Designing an antibody against a plant RING domain

The target is the RING domain of a RING-type E3 ubiquitin transferase from flowering plants (Pentapetalae).

Target sequence: MQQGASDADLNILPKYRFQASKDEEKANIAAGTMVPIETSSGYMANDQILSSEDAECCICLCPYEDGTELHALPCNHHFHSTCIVKWLKMNATCPLCKYNILKGNDQV

The binder is an antibody Fv, numbered sequentially along each chain.

Starting design: VH: EVQLVQSGAEVKKPGESLKISCKGSGYNSIMFWIGWVRQMPGKGLEWMGIIDVVDSETRYSPSFQGQVTISADKSISTAYLQWSSLKASDTAMYYCARYDVEEIAFDFWGQGTLVTVSS VL: DIQMTQSPSSLSASVGDRVTITCRASQSVRKRLNWYQQKPGKAPKLLIYAASNLESGVPSRFSGSGSGTDFTLTISSLQPEDFATYYCQQLLRSPNTFGQGTKVEVK

Here is the predicted structure of the unmutated complex.
């Protein structure tokens, strides 16, 4: 079935808040940090530093702004939460690498 | 098959308003993103902005923020570009193009709408 | 904004020539670089996406290469229908700027 992900499927994805770099000179090197938002899952995740070229959503072609919520997929690609949720509800695969969040990447 | 059909050429005077359209059909993508591109006479391509036709989420190039309005009508799969008060410097060809998220590319383009603004 | 600079601005060539056009970004765009062909009075046509991937229906004489800041479009043997203006565009981040264009003219 080429159906998208359910709300339950989406609720288990790690969520982050983007913290933009406050030092303007350093923003060109490290645009900011993906800081995990606590979920009921109890899974621990670490901060992830994003370079300026990584700190953007390929779905809307816009850079991440301070305070924006992001999702990461099991393939480690990240997106604005609002963008990837819309995408996955229609097609449960990563737009960048085609990883299927319902079945995983069968390691093929 | 994806097709983008734009509204016809426009001849206007400075100060008049204008809304031009880009109607899509044959969508193959879950998200329907339409970008707008300006080409002034004899010049190159300028990216103006982009809209998700489904939820009207928009982004503008800084050069065009506040100069034009990009909007959409999901029910008829149509994106719009509009001016509240045209200037002679708005004379140009305007293209719409579909953004394909998987290719990260503008893979289908409308035929263009020539806008001429003269006194 | 990421600035895109094409070289040359124009060139004259004959049918059968190998044509090379370059595009330089002011900062890395990784491989998010597209090439378009535009003929007078026509809409742009996508040729190459992701720096090196040939769009469906585009002749194999077109190829793209590069990553980061330096990119090249090559036409291995120029045909009469290839006289046009070529644009690069970066799609790493908004605004998704174009190069200024390279016009390929009959010698």
């Amino acid at each position: 079935m080429q159906q998208g992900a359910s709300d339950a499927d989406l609720n288990i994805l790690p969520k982050y808040r983007f913290q933009a770099s406050k030092d303007e000179e350093k923003a060109n090197i490290a645009a900011g940090t993906m800081v995990p938002i606590e979920t009921s899952s109890g899974y621990m995740a670490n901060d992830q530093i994003l370079s300026s070229e990584d700190a953007e959503c390929c779905i809307c072609l816009c850079p991440y702004e301070d305070g924006t919520e992001l999702h990461a997929l099991p393939c480690n690609h990240h997106f604005h939460s609002t963008c990837i949720v819309k995408w996955l509800k229609m097609n449960a695969t990563c737009p960048l690498c085609k990883y299927n969040i319902l079945k995983g990447n069968d390691q093929v | 098959e994806v097709q983008l059909v734009q509204s016809g050429a426009e001849v206007k005077k400075p100060g008049e308003s204008l809304k031009i359209s880009c109607k899509g059909s044959g969508y193959n993508s879950i998200m329907f993103w339409i970008g707008w591109v300006r080409q002034m006479p004899g010049k190159g391509l300028e990216w103006m902005g982009i809209i998700d036709v489904v939820d009207s989420e928009t982004r503008y190039s800084p050069s065009f923020q506040g100069q034009v309005t990009i909007s959409a009508d999901k029910s008829i799969s149509t994106a719009y570009l509009q001016w509240s008060s045209l200037k002679a410097s708005d004379t140009a060809m305007y293209y719409c193009a579909r953004y394909d998220v998987e290719e990260i590319a503008f893979d289908f383009w409308g035929q263009g709408t020539l806008v001429t603004v003269s006194s | 904004d990421i600035q895109m600079t094409q070289s040359p601005s124009s060139l004259s060539a004959s049918v059968g020539d190998r044509v090379t056009i370059t595009c330089r970004a002011s900062q890395s765009v990784r491989k998010r670089l597209n090439w378009y062909q535009q003929k007078p009075g026509k809409a742009p046509k996508l040729l190459i996406y992701a720096a090196s991937n040939l769009e469906s229906g585009v002749p194999s004489r077109f190829s793209g290469s590069g990553s980061g800041t330096d990119f090249t479009l090559t036409i291995s043997s120029l045909q009469p229908e290839d006289f046009a203006t070529y644009y690069c565009q970066q799609l790493l981040r908004s605004p998704n700027t174009f190069g200024q264009g390279t016009k390929v003219e009959v010698k």

The target's site includes an acidic stretch (Glu53, Asp54, Glu56), a largely nonpolar loop from Cys58 to Pro63, a helix bearing Lys86, Trp87 and Met90, and a loop around Pro95. All structures and binding effects here come from computation rather than measurement. Each variant is compared with the reference, the best design so far.

The first variant changes light-chain Arg93 to Lys and Asn96 to Val. The arginine hydrogen-bonds to the backbone of target Ser52, while the asparagine grazes target Leu61. Predicted affinity falls. Both new side chains make only glancing contact, and light-chain Ser94 trades its backbone bond with target Leu61 for one with Glu56. Looser anchoring may be responsible.

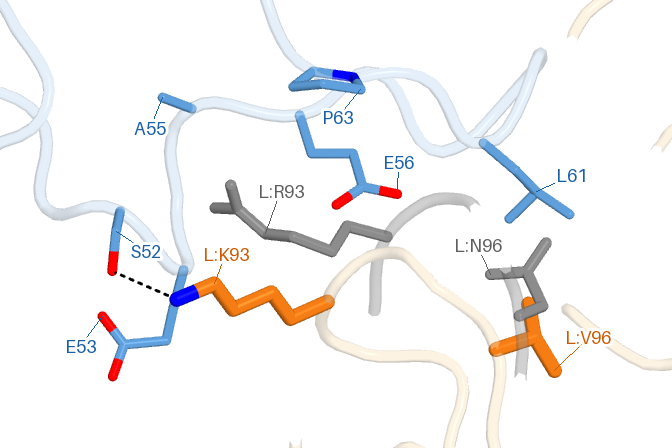
Light-chain Arg93 to Lys and Asn96 to Val near target Ser52, Glu56 and Leu61, with old side chains gray, new ones orange and target residues blue. The close-ups each come from a single predicted structure, whose polar contacts are dashed; only those that persist from model to model count as bonds in the text.

Next, heavy-chain Asp52 goes to Arg and Glu102 to Asp. The aspartate forms a salt bridge with target Lys86, and the glutamate lies against target Trp87 and Lys98. Predicted binding is far weaker, with no reliable pose. Repulsion between arginine and Lys86 is a plausible cause.

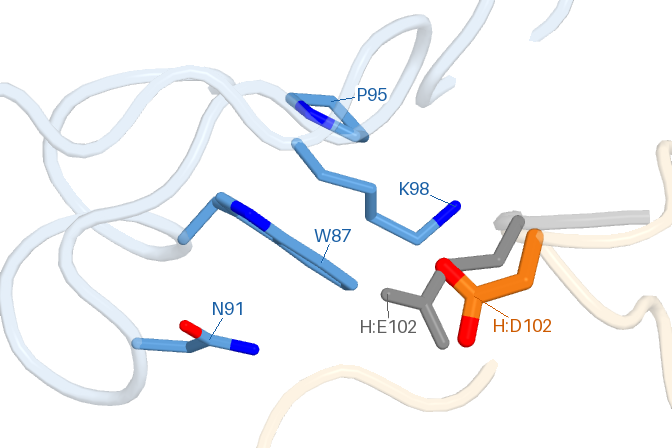
Heavy-chain Glu102 to Asp near target Trp87 and Lys98, overlaid on the reference pose.

Heavy-chain Ile104, which rests on target Cys58, is changed to Leu. The variant ranks higher and becomes the reference. Leucine keeps that contact and also reaches target Pro95 and Leu96. Branching farther from the backbone probably lets it fill this nonpolar patch better.

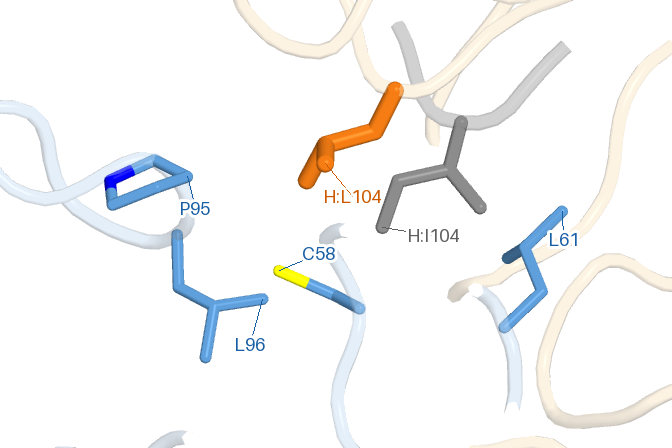
Heavy-chain Ile104 to Leu beside target Cys58, Pro95 and Leu96.

Light-chain Ser28 to Asn comes with Arg30 to His. The serine hydrogen-bonds to target Glu53, and the arginine forms salt bridges with target Glu53 and Asp54. Predicted affinity falls sharply, and the complex cannot be placed with confidence. Histidine, shorter and mostly neutral, probably serves this acidic stretch poorly.

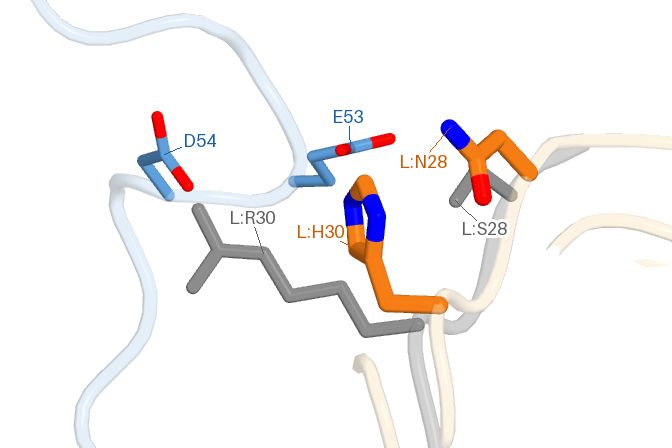
Light-chain Ser28 to Asn and Arg30 to His near target Glu53 and Asp54, overlaid on the reference pose.

Heavy-chain Glu57 to Asp is paired with light-chain Arg93 to Lys. In this reference the glutamate has no steady contact, and the arginine bonds to the backbone of target Ser52. The predicted effect is positive, and both changes are kept. Asp57 forms a salt bridge with target Lys86, while Lys93 hydrogen-bonds to target Ser52 and lies against Glu56. Charge pairing may explain the gain, but the first variant also carried Lys93, so its value may depend on context.

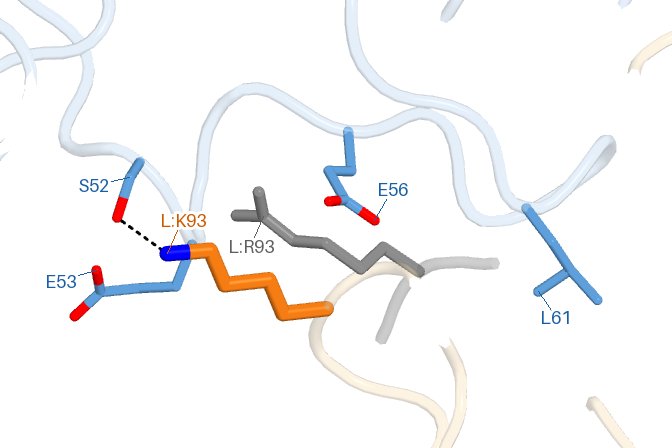
Light-chain Arg93 to Lys near target Ser52 and Glu56.

Now heavy-chain Leu104 goes to Phe and light-chain Ser94 to Pro. The leucine touches target Cys58, Pro95 and Leu96, and the serine's backbone bonds to target Glu56. This is a far poorer predicted binder, lacking a dependable pose. The ring may be too bulky, and proline has no backbone NH to donate.

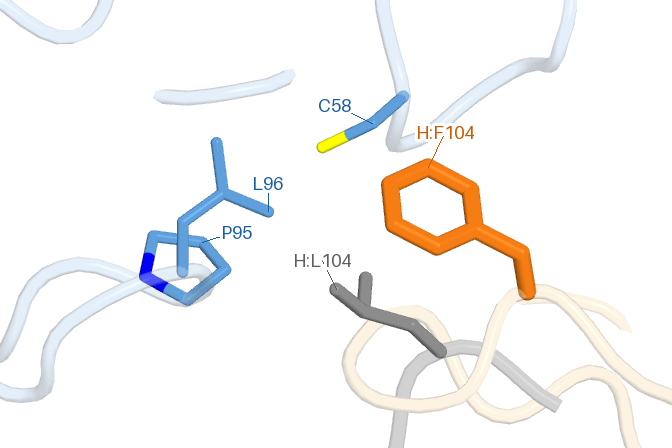
Heavy-chain Leu104 to Phe beside target Cys58, Pro95 and Leu96.

Heavy-chain Asp52, salt-bridged to target Lys86, is changed to Phe, along with Thr58 to Ser at a position without steady contact. Predicted affinity rises, making this the reference. Phe52 lies against target Lys86 and Met90, and heavy-chain Trp33 gains contact with target Trp87 and Met90, although heavy-chain Ile30 and Met31 lose helix contacts. Ser58 stays off the target. The ring probably covers the lysine's hydrocarbon stem while nearby acids satisfy its charge.

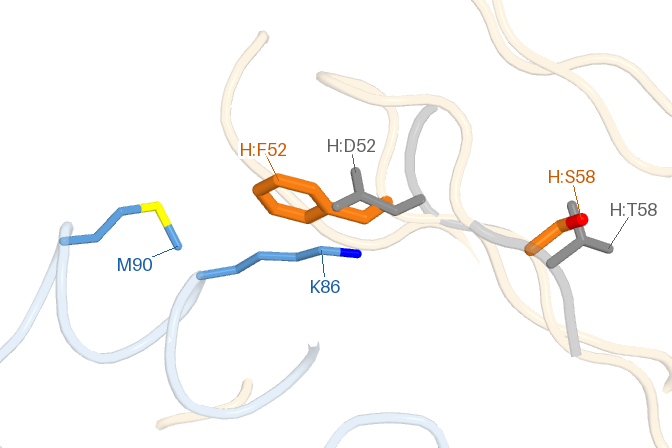
Heavy-chain Asp52 to Phe and Thr58 to Ser, with target Lys86 and Met90.

The next changes are heavy-chain Ile30 to Ala and Phe32 to Tyr, where neither old residue now touches the target steadily. Predicted binding is stronger, and both carry forward. Ala30 meets target Met90, Tyr32 makes no lasting contact, and heavy-chain Trp33 shifts from target Trp87 and Met90 to Cys60 and Cys83. The smaller alanine may let the loop settle differently, though tyrosine could contribute indirectly.

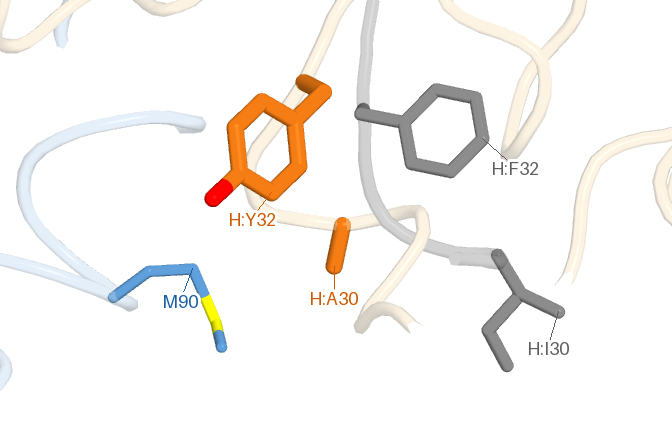
Heavy-chain Ile30 to Ala and Phe32 to Tyr near target Met90, with the old binder overlaid on the new pose.

Heavy-chain Asp57 to Glu accompanies light-chain Lys93 to Tyr. The aspartate pairs with target Lys86, and the lysine bonds to target Ser52. The variant ranks lower. Glu57 keeps the salt bridge and adds a hydrogen bond to target Thr82, while Tyr93 rests on target Glu53 without the Ser52 bond. Losing a positive charge near the acidic stretch may outweigh the new contacts.

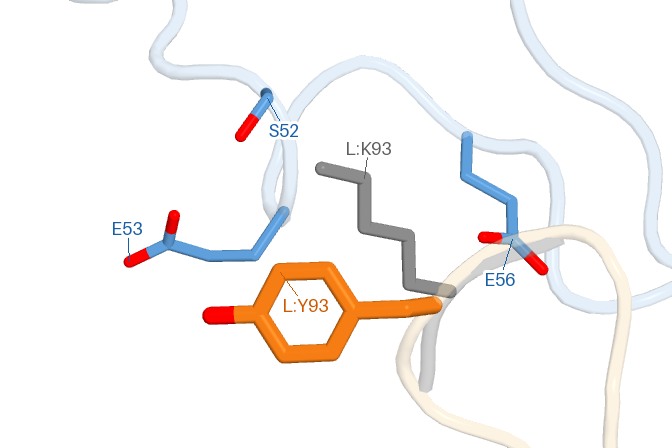
Light-chain Lys93 to Tyr near target Ser52, Glu53 and Glu56.

Light-chain Lys93 then goes to Arg and Ser94 to Trp, replacing residues that hydrogen-bond to target Ser52 and Glu56 respectively. The predicted effect is strongly negative. Both new residues bond to Glu56 through their backbones, and Trp94 covers target Leu61, Cys62 and Pro63. However, the heavy chain loses contacts with target Cys60, His80 and Lys98, suggesting that the large ring displaces it.

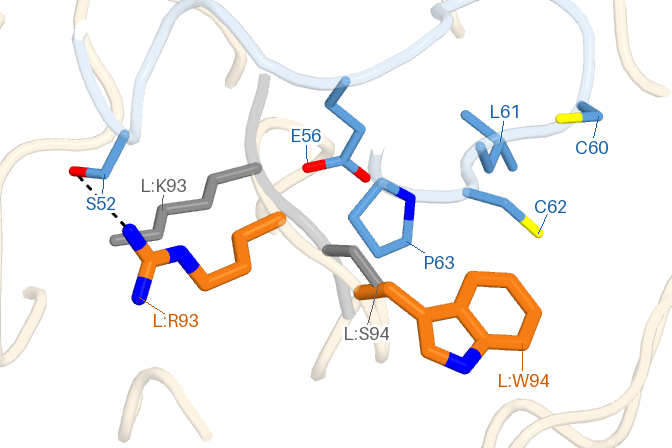
Light-chain Lys93 to Arg and Ser94 to Trp near target Glu56, Leu61, Cys62 and Pro63.

Heavy-chain Ile50, against target Cys60, becomes Trp, and light-chain Asn96, just brushing target Leu61, becomes Tyr. Predicted affinity drops steeply, and no convincing pose emerges. Two large rings may leave too little room for the target's loop.

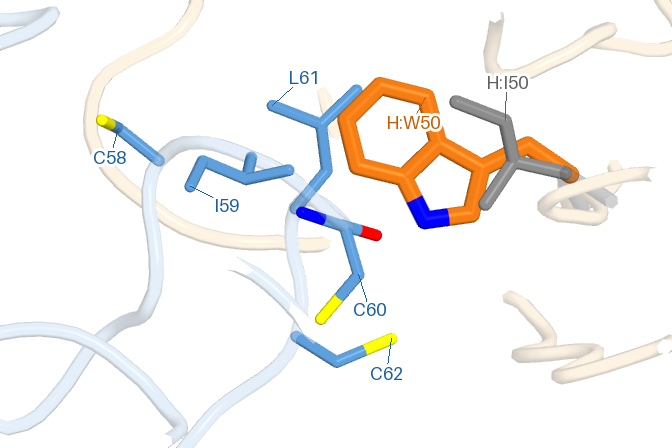
Heavy-chain Ile50 to Trp by target Cys58 to Cys62, overlaid on the reference pose.

Heavy-chain Phe52 to Lys is combined with Phe106 to Tyr. These rings contact target Lys86 and Leu61 respectively. The variant ranks far lower, and its placement is uncertain. As with arginine earlier, a positive charge at heavy-chain 52 may repel Lys86, though the added hydroxyl could also be costly.

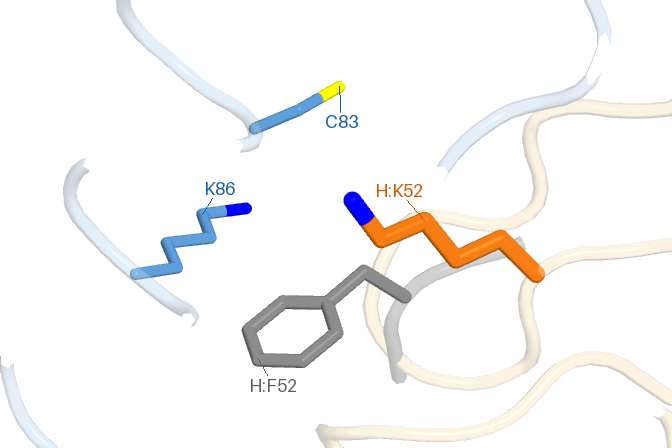
Heavy-chain Phe52 to Lys near target Cys83 and Lys86.

Heavy-chain Ser58, which has no steady contact, goes to Thr, and light-chain Lys93, bonded to target Ser52, goes to Glu. Predicted binding is much weaker. Thr58 remains off the target, while Glu93 sits close to target Glu56, making repulsion the likely explanation.

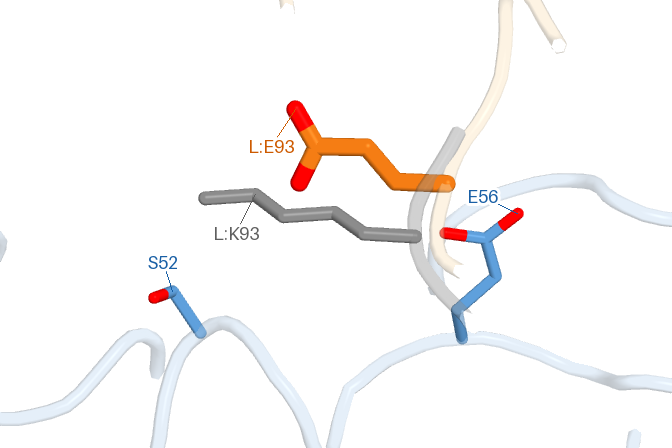
Light-chain Lys93 to Glu near target Ser52 and Glu56.

Another variant changes heavy-chain Phe52 to Trp and light-chain Leu91 to Met, at contacts with target Lys86 and Leu61 respectively. It is a poorer predicted binder. The replacements keep those partners, but heavy-chain Glu102 loses its backbone bond to target Lys98, and Leu104 leaves target Pro95. A shift in fit may be the cause.

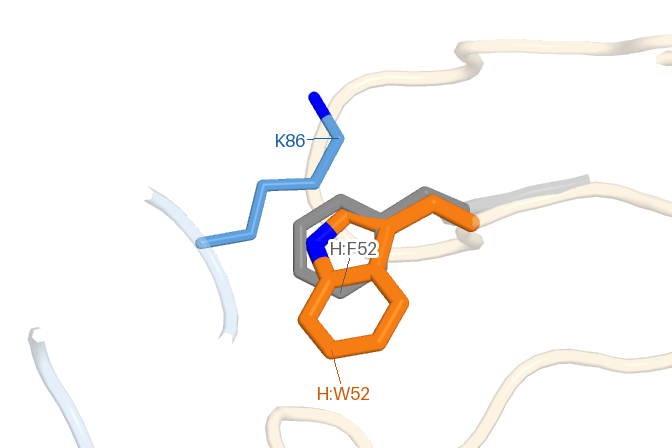
Heavy-chain Phe52 to Trp beside target Lys86.

Heavy-chain Asp57 to Trp comes with Tyr99 to Met. The aspartate pairs with target Lys86, while the tyrosine bonds to the backbone of target Cys58 and touches Ile59 and Leu61. Predicted affinity falls a long way, leaving no trustworthy pose. Losing both the acid and the hydroxyl probably removes important anchors.

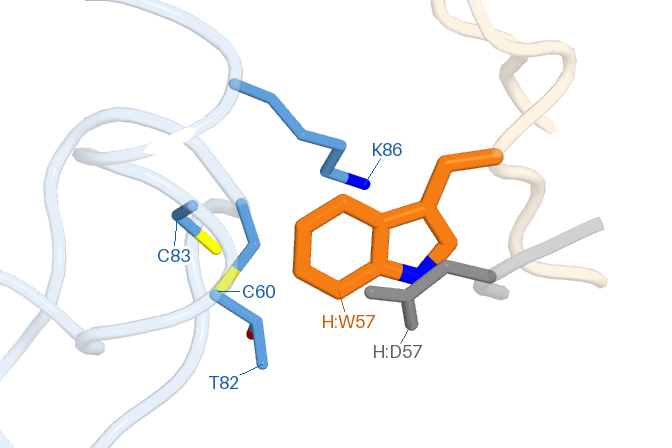
Heavy-chain Asp57 to Trp near target Thr82, Cys83 and Lys86.

Heavy-chain Glu103, without steady contact, is changed to Tyr, and Leu104, on target Cys58 and Pro95, to Glu. The variant ranks much lower. Tyr103 finds no partner, and Glu104 only skims target Cys58 and Leu96. A carboxylate probably suits this nonpolar patch badly.

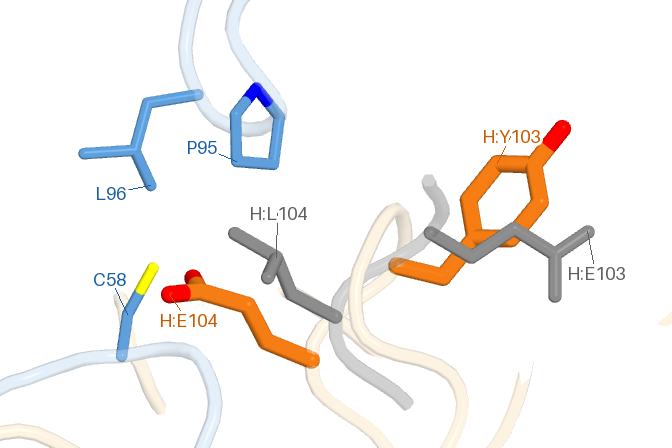
Heavy-chain Glu103 to Tyr and Leu104 to Glu near target Cys58, Pro95 and Leu96.

The best design overall carries heavy-chain Ala30, Tyr32, Phe52, Asp57, Ser58 and Leu104, plus light-chain Lys93. It is a far better predicted binder than the starting design, with a confidently modelled interface.

Final design: VH: EVQLVQSGAEVKKPGESLKISCKGSGYNSAMYWIGWVRQMPGKGLEWMGIIFVVDSDSRYSPSFQGQVTISADKSISTAYLQWSSLKASDTAMYYCARYDVEELAFDFWGQGTLVTVSS VL: DIQMTQSPSSLSASVGDRVTITCRASQSVRKRLNWYQQKPGKAPKLLIYAASNLESGVPSRFSGSGSGTDFTLTISSLQPEDFATYYCQQLLKSPNTFGQGTKVEVK

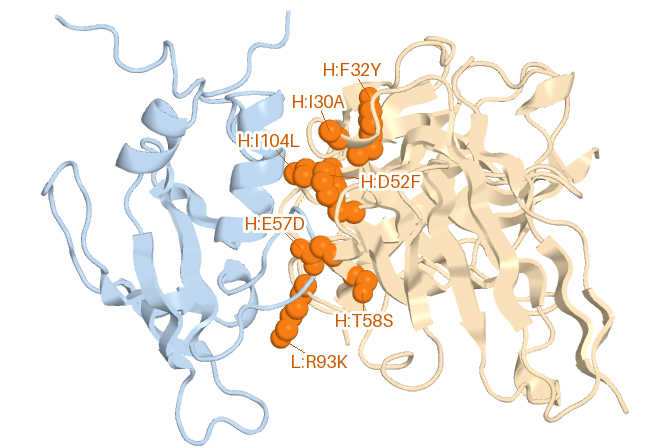
The final complex, with the target pale blue, the binder pale orange and side chains that differ from the start as orange spheres.

The predictions favor a nonpolar center flanked by complementary charges. Heavy-chain Trp33, Ile50, Tyr99, Val101 and Phe106, with light-chain Leu91, hold the target's Cys58 to Leu61 loop, and leucine at heavy-chain 104 spans target Cys58 and Pro95. Target Lys86 is best met by phenylalanine at heavy-chain 52 and acids at 55 and 57, with small Ala30 near target Met90. The target's acidic stretch favors positive light-chain Arg30 and Lys93.

The predictions argue against a positive charge at heavy-chain 52, acids at heavy-chain 104 or light-chain 93, and larger rings at heavy-chain 50 and 104 or light-chain 94 and 96. These cautions remain inferences, because only leucine at heavy-chain 104 is tested alone.